# Tuning an antibody Fv against a Salipaludibacillus FHA domain-containing protein

Target, possibly one domain of the full protein: MGLDMYLIKKDLVEPDQISNEHVVLYWRKANQIHHWFVTNIQEGVDECGMFEVTFQDLTKLYHCCRSVLRQNERAPYLLPTKEGFFFGSTEYDQYFFYEIKRTKVELRNLLATFDFNKEKLYYTSWW

Starting Fv: VH: EVQLVESGGGLVQPGGSLRLSCAASGFTFSSSPMSWVRQAPGKGLEWVATIDLDDSEKYYLDSVKGRFTISRDSSKNTLYLQMNSLRAEDTAVYYCAPDGIKGLDYWGQGTLVTVSS VL: DIQMTQSPSSLSASVGDRVTITCKASQNVDAEFAWYQQKPGKAPKTLIYLAKYLQTGVPSRFSGSGSGTDFTLTISSLQPEDFATYFCLQFEDYPLTFGQGTKVEIK

Modelled complex:
């Protein structure tokens, strides 16, 4: 049980039917990243829906991650943690920054290679 | 198509001031960090300043900190560099560029600043 | 500050030659690294981004490799339009820093 988070390359009706071939990026209990999607993409609605994300959206998240890694004290302002049932730790510790680094690297690679003219990406979470 | 047009360069005496502008189009200006880079005649490239996604987040080369101010007006898609207390070593062509996942991806033509008595 | 050491500072080559330019970072810059081409009187132009990806419109004779601290730009068969100055950039951390440049001249 806990927060599972996905970027997927097609619109899926049921999150429990997500297969590996559709998953572009996965997080487990990265509540600061989930909070960013809820705030910036889902208009504050924290429900297990499907929300289209664009190149521009993910570029903003990439820059937030990069800024936090350059100035760690900016983390509570740029990528605040979010409490929730089994959402994971809300500490700004080595595991928080490890996750931000992984997210930056994964987003960088995705943004460099994914063809947004051919396929769409969606953020979805299950918790 | 991305376009960046720098302006406001010119000849100024040491201690003087200039304000550079960069008119941008062809990308989402408000969601892109923006940088100024300079190149002294016959020399290499030197990063000067960046304004990040949060317009209050500004970063400067140490030698210009306190003298230069980067700012932008997203309603006009325009980046600015206010340069005060200019010194001879500030003489350069000044370029603006978006600062993205590809680094400094697109560059303007540059505007020449000459600081000479 | 992260220092970028570019080698060589200049080279002479003939059309058709294979050209290799290197850049070393004083600290790990991961893949936040790019190569630029600059011709006299012109702004720099991106060749390679994220160490290895070709920018749109850049010919396939250009390639980039490396990660972390050691990076290489290769031109597999030099063409007349490739005579220019090349430089590297790290954008992992502030200050952003460039290599000093490599001038590629006709032999």
């Amino acid at each position: 049980m806990g927060l599972d988070m996905y970027l997927i390359k097609k619109d899926l009706v049921e999150p429990d039917q997500i297969s590996n071939e559709h998953v572009v990026l996965y997080w487990r209990k990265a509540n600061q990243i989930h909070h960013w999607f809820v705030t910036n993409i889902q208009e504050g609605v924290d429900e297990c829906g499907m929300f289209e994300v664009t190149f521009q959206d993910l570029t903003k998240l990439y820059h937030c991650c990069r800024s936090v890694l350059r100035q760690n004290e900016r983390a509570p302002y740029l990528l605040p943690t979010k409490e929730g049932f089994f959402f994971g730790s809300t500490e700004y510790d080595q595991y928080f920054f490890y996750e931000i680094k992984r997210t930056k690297v994964e987003l960088r690679n995705l943004l460099a290679t994914f063809d947004f003219n051919k396929e769409k990406l969606y953020y979805t979470s299950w918790w | 198509e991305v376009q960046l047009v720098e302006s406001g360069g010119g000849l100024v005496q040491p201690g003087g001031s200039l304000r550079l502008s960069c008119a941008a189009s062809g990308f989402t200006f408000s969601s892109s960090p923006m940088s100024w880079v300079r190149q002294a005649p016959g020399k290499g490239l030197e990063w000067v300043a960046t304004i990040d996604l949060d317009d209050s987040e500004k970063y400067y080369l140490d030698s210009v900190k306190g003298r230069f101010t980067i700012s932008r007006d997203s309603s006009k898609n325009t980046l600015y560099l206010q340069m005060n207390s200019l010194r001879a070593e500030d003489t350069a062509v000044y370029y603006c560029a978006p600062d993205g996942i590809k680094g400094l991806d697109y560059w303007g033509q540059g505007t020449l600043v000459t600081v000479s008595s | 500050d992260i220092q970028m050491t570019q080698s060589p500072s200049s080279l002479s080559a003939s059309v058709g030659d294979r050209v290799t330019i290197t850049c070393k970072a004083s600290q790990n810059v991961d893949a936040e690294f790019a190569w630029y081409q600059q011709k006299p009187g012109k702004a720099p132009k991106t060749l390679i981004y994220l160490a290895k990806y070709l920018q749109t419109g850049v010919p396939s004779r250009f390639s980039g490799s490396g990660s972390g601290t050691d990076f290489t730009l290769t031109i597999s068969s030099l063409q007349p339009e490739d005579f220019a100055t090349y430089f590297c950039l790290q954008f992992e951390d502030y200050p952003l820093t460039f290599g000093q440049g490599t001038k590629v001249e006709i032999k």

The site is mostly helical and rich in basic residues, including target R66, R70, R74, K101, K104 and R108. Target F55, Y62, L111 and A112 offer aromatic and aliphatic surface. Binder residues below carry VH or VL, and all others belong to the target. Numbering is sequential along each chain, rather than following an antibody scheme. Nothing was measured experimentally: structures and binding effects alike are computed predictions.

## Trial 1

Q: What does VL Y49S/Y53R do to the starting design?

A: Predicted binding is essentially unchanged, so the starting design stays. Framework residue VL Y49 only grazes A112, and serine makes no lasting contact. At VL 53 in CDR-L2, arginine still rests against A112 but gives up T113. Neither tyrosine appears essential.

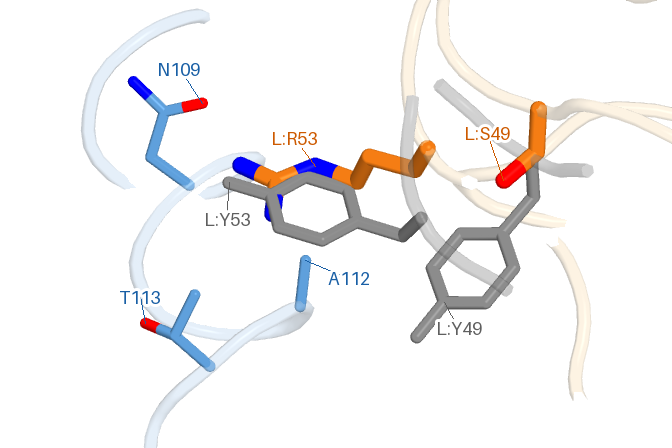
VL Y49S/Y53R near N109, A112 and T113, with old side chains gray, new ones orange and target residues blue. Dashes in these pictures mark polar contacts in a single prediction; the text follows the consensus of the predictions, so the two can differ.

## Trial 2

Q: How does VL E32Q/L50Y fare?

A: It reduces predicted binding and is dropped. In CDR-L1, neutral VL Q32 keeps the hydrogen bond to Y62 but loses glutamate's salt bridges to K104 and R108. In CDR-L2, VL Y50 extends leucine's packing on R108 to A112. Lost charge pairing is a plausible cost, though either change could be responsible.

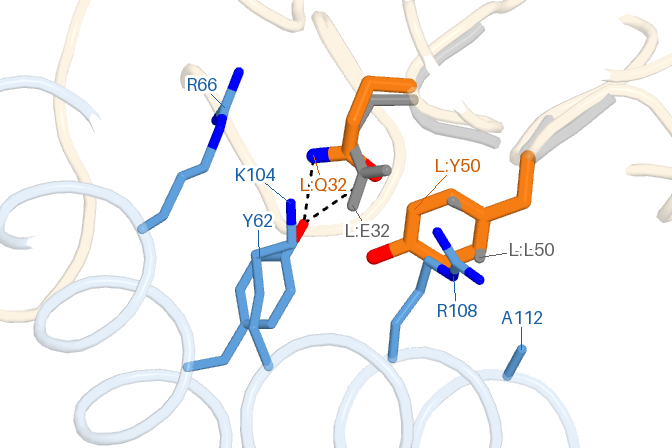
VL E32Q/L50Y with target Y62, R66, K104, R108 and A112.

## Trial 3

Q: What follows from VH P33L/VL D30S?

A: Predicted binding is about unchanged, and the pair is not kept. In CDR-H1, VH L33 lies against H63 as proline does. In CDR-L1, VL S30 replaces salt bridges to K101 and R108 with a hydrogen bond to R108. New contacts, VH Y59 with R74 and VH I101 with R108, may compensate.

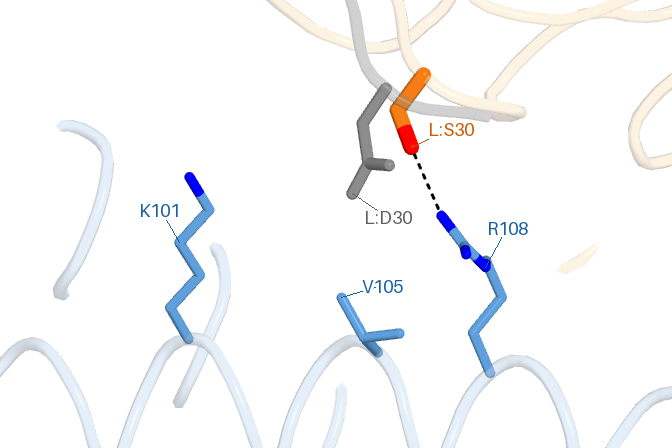
VL D30S with target K101, V105 and R108.

## Trial 4

Q: What happens with VL E32W/E92Y?

A: Predicted binding is greatly reduced, and the starting design remains. Previously, VL E32 pairs with K104 and R108, while VL E92 in CDR-L3 pairs with K104 and makes a backbone hydrogen bond to R70. The variant cannot be placed reliably, so its contacts are unknown. Bulky, neutral rings probably suit this basic patch poorly.

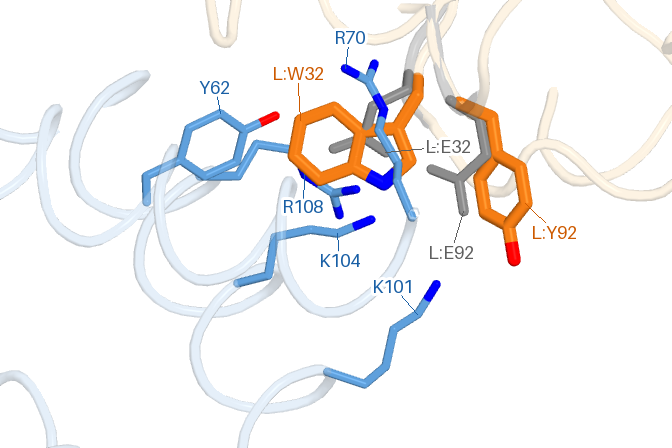
VL E32W/E92Y laid onto the earlier design's pose, with target Y62, R70, K101, K104 and R108.

## Trial 5

Q: How does VH S31Q/VL E32D compare?

A: It leaves predicted binding roughly unchanged and is set aside. VH Q31 in CDR-H1 touches K60, as serine does. The shorter VL D32 loses the hydrogen bond to Y62 but still pairs with K104 and R108, suggesting that charge matters more here than that bond.

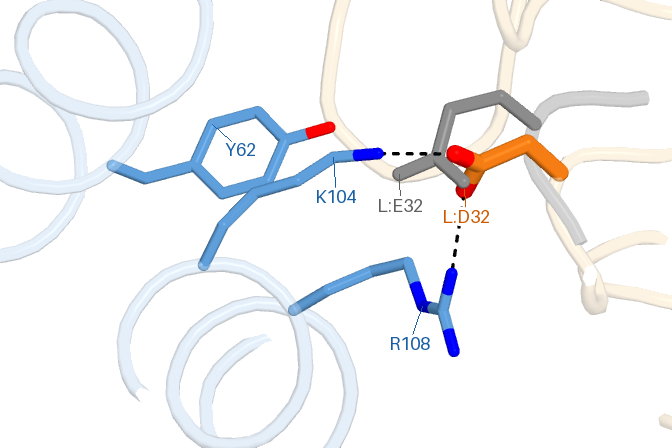
VL E32D with target Y62, K104 and R108.

## Trial 6

Q: What is the effect of VL D93N/Y94W in CDR-L3?

A: Predicted binding is improved, making this the best design so far. VL 93 only brushes R70 with either side chain. VL W94 still packs against R70, without tyrosine's hydrogen bond. Elsewhere, VH D99 and VH G100 gain backbone hydrogen bonds to R66, while VH D54 loses its salt bridge to R74. The benefit may come from this resettling, but the trial cannot assign it to either change.

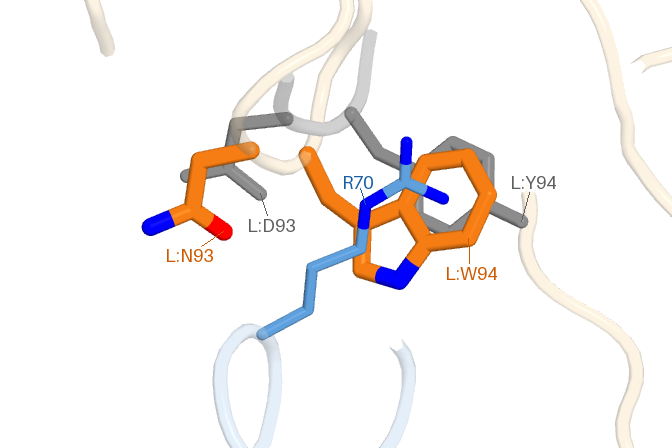
VL D93N/Y94W with target R70.

## Trial 7

Q: What does VH D99Q/I101V do in CDR-H3?

A: Predicted binding is reduced, so the trial 6 design stays. VH D99's salt bridge and backbone hydrogen bond to R66 give way to a backbone bond to H63, and VH G100 also releases R66. The smaller VH V101 still touches Y62 and L111. Losing R66 seems the likelier cause, although the changes are not separated.

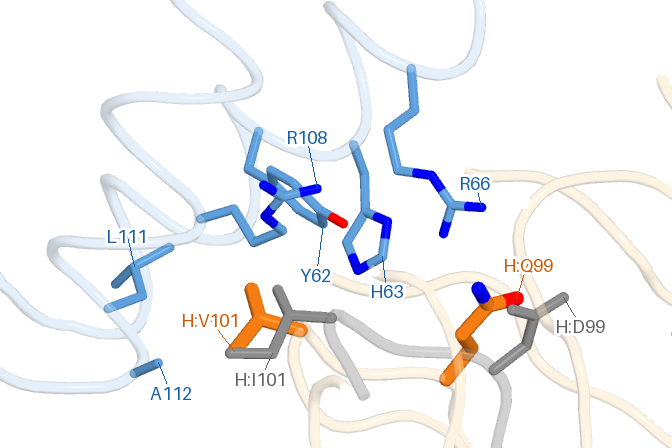
VH D99Q/I101V with target Y62, H63, R66, R108, L111 and A112.

## Trial 8

Q: Where does VH S56A/VL L50Y lead?

A: To reduced predicted binding, and neither change is kept. VH 56 in CDR-H2 has no stable contact before or after. VL Y50 again adds A112 to its packing on R108. Its presence in trial 2 as well makes it the likelier cause, but the contacts do not explain the decline.

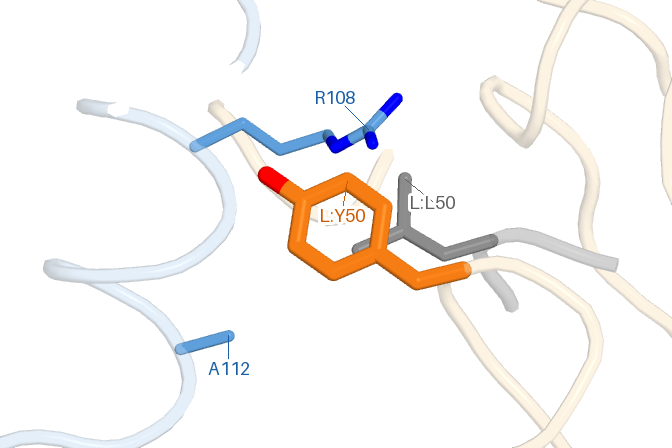
VL L50Y with target R108 and A112.

## Trial 9

Q: How does VH I101F fare on its own?

A: It improves predicted binding and is carried forward. Isoleucine contacts Y62 and L111; phenylalanine keeps these and also reaches F55 and A112. The larger ring probably fills this hydrophobic patch more completely. Meanwhile, VL D30 switches its salt bridge from K101 to R108.

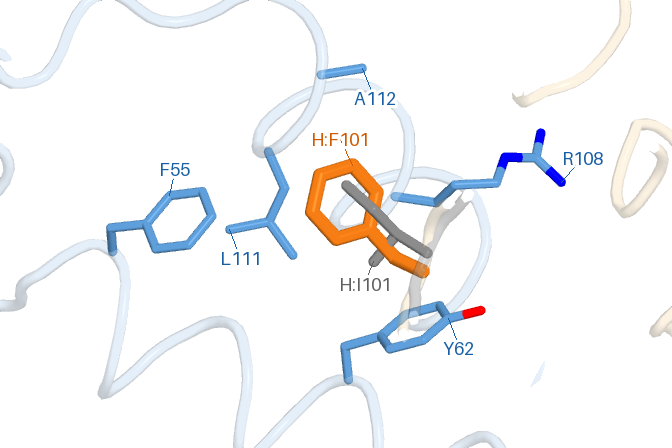
VH I101F with target F55, Y62, R108, L111 and A112.

## Trial 10

Q: What happens with VH D99F?

A: Predicted binding is reduced, so aspartate stays. The ring lies against H63 and R66, but the salt bridge to R66 disappears, as do the backbone hydrogen bonds to it from VH 99 and VH G100. Together with trial 7, this suggests that R66 favors a carboxylate partner over a neutral one, whether polar or aromatic.

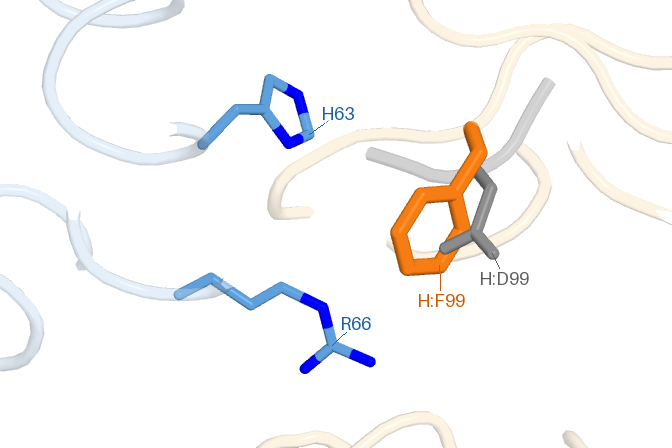
VH D99F with target H63 and R66.

## Trial 11

Q: What does VL N93D, a return to the starting residue, do?

A: Predicted binding is effectively unchanged, and asparagine stays. Both side chains merely skim R70, so the added charge finds no firm partner. By inference, the gain in trial 6 owes more to VL Y94W.

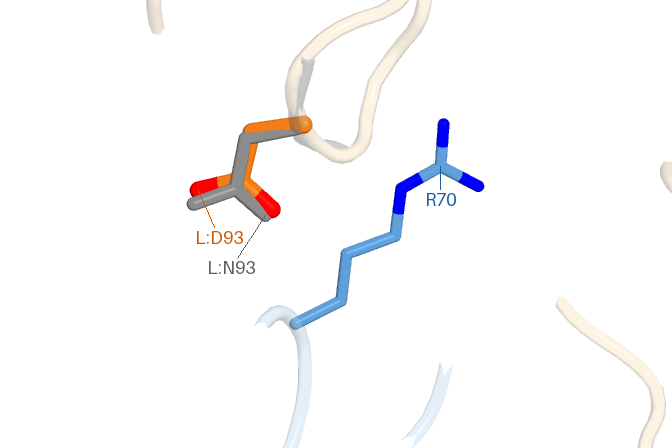
VL N93D with target R70.

## Trial 12

Q: How does lengthening an acid through VL D30E play out?

A: With predicted binding about unchanged, the change is not adopted. The salt bridge moves from R108 to K101. Either basic neighbor seems to serve about equally well.

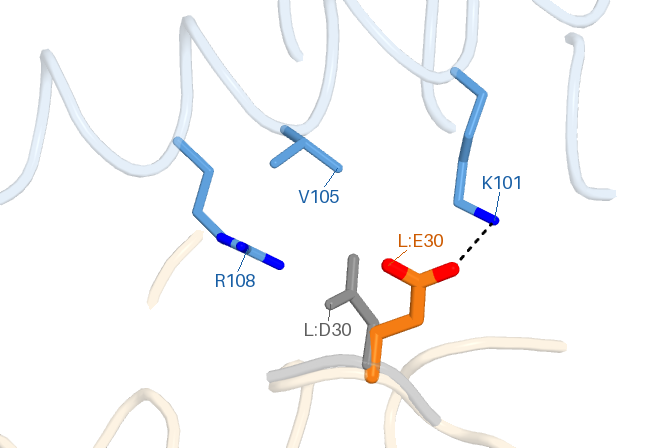
VL D30E with target K101, V105 and R108.

## Trial 13

Q: What results from VL A51G/N93D?

A: Predicted binding is practically unchanged, leaving trial 9's as the best design so far. VL 51 in CDR-L2 makes no persistent contact as alanine or glycine, and VL 93 stays at the fringe of R70. VH F101 gains contact with R108, without evident benefit.

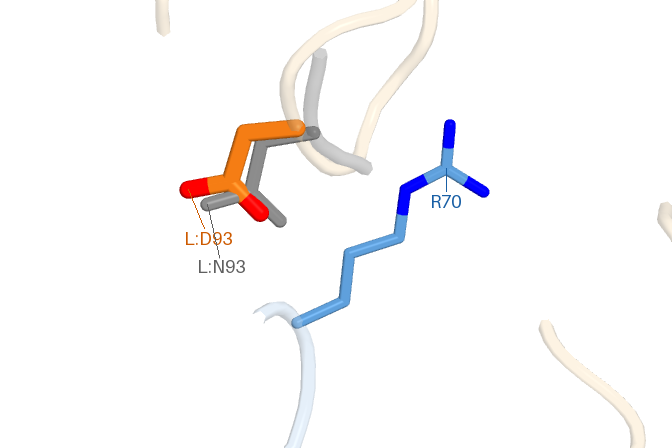
VL N93D beside target R70.

## Trial 14

Q: What is the effect of VH Y59G/VL W94Y?

A: Predicted binding is improved, and both changes are kept. Glycine at VH 59 in CDR-H2 gives up tyrosine's contact with Q71, while the restored VL Y94 touches Q71 as well as R70. VH D52 gains a salt bridge to R66, VH L53 reaches C64, and VL D30 shifts from R108 to K101. Removing the VH ring may give VL Y94 room to settle, so the preferred residue at VL 94 could depend on its surroundings. Neither change is tested alone.

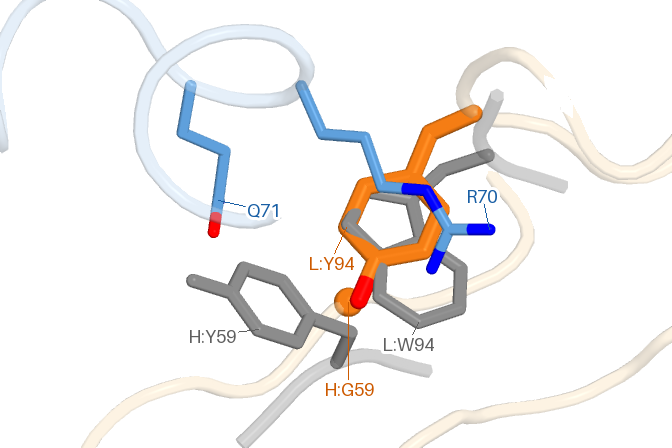
VH Y59G/VL W94Y with target R70 and Q71.

## What the target wants

The best design overall comes from trial 14: VH: EVQLVESGGGLVQPGGSLRLSCAASGFTFSSSPMSWVRQAPGKGLEWVATIDLDDSEKGYLDSVKGRFTISRDSSKNTLYLQMNSLRAEDTAVYYCAPDGFKGLDYWGQGTLVTVSS VL: DIQMTQSPSSLSASVGDRVTITCKASQNVDAEFAWYQQKPGKAPKTLIYLAKYLQTGVPSRFSGSGSGTDFTLTISSLQPEDFATYFCLQFENYPLTFGQGTKVEIK

It differs from the start by VH Y59G/I101F and VL D93N. Its predicted binding is greatly improved, and its interface is modelled with confidence.

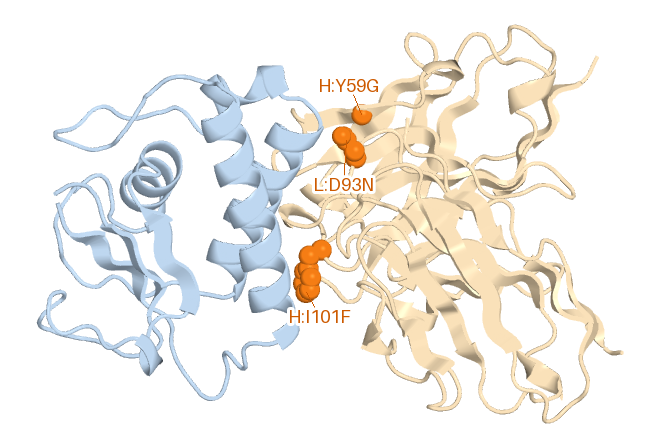
The final complex, with the target pale blue, the binder pale orange and side chains that differ from the start as orange spheres.

The predictions favor acids facing the target's basic residues: VH D99 and VH D52 at R66, VH E57 at R74, VL E32 at R108, and VL E92 at K101 and K104. Aspartate also appears acceptable at VL 32, while VL 30 and VL 93 tolerate the alternatives tried.

For packing, they favor phenylalanine at VH 101 against F55, Y62, L111 and A112, and an aromatic residue at VL 94 against R70. The best combination tried there is VL Y94 with VH G59. VH P33 and VH L53 add nonpolar contact with H63, as VL L50 does with R108.

The predictions argue against neutral replacements at VH 99 and against bulky aromatics at VL 32 and VL 92 together. Less certainly, they disfavor tyrosine at VL 50. Extra packing appears to help on the hydrophobic patch, but not at the expense of the charge pairing with R66.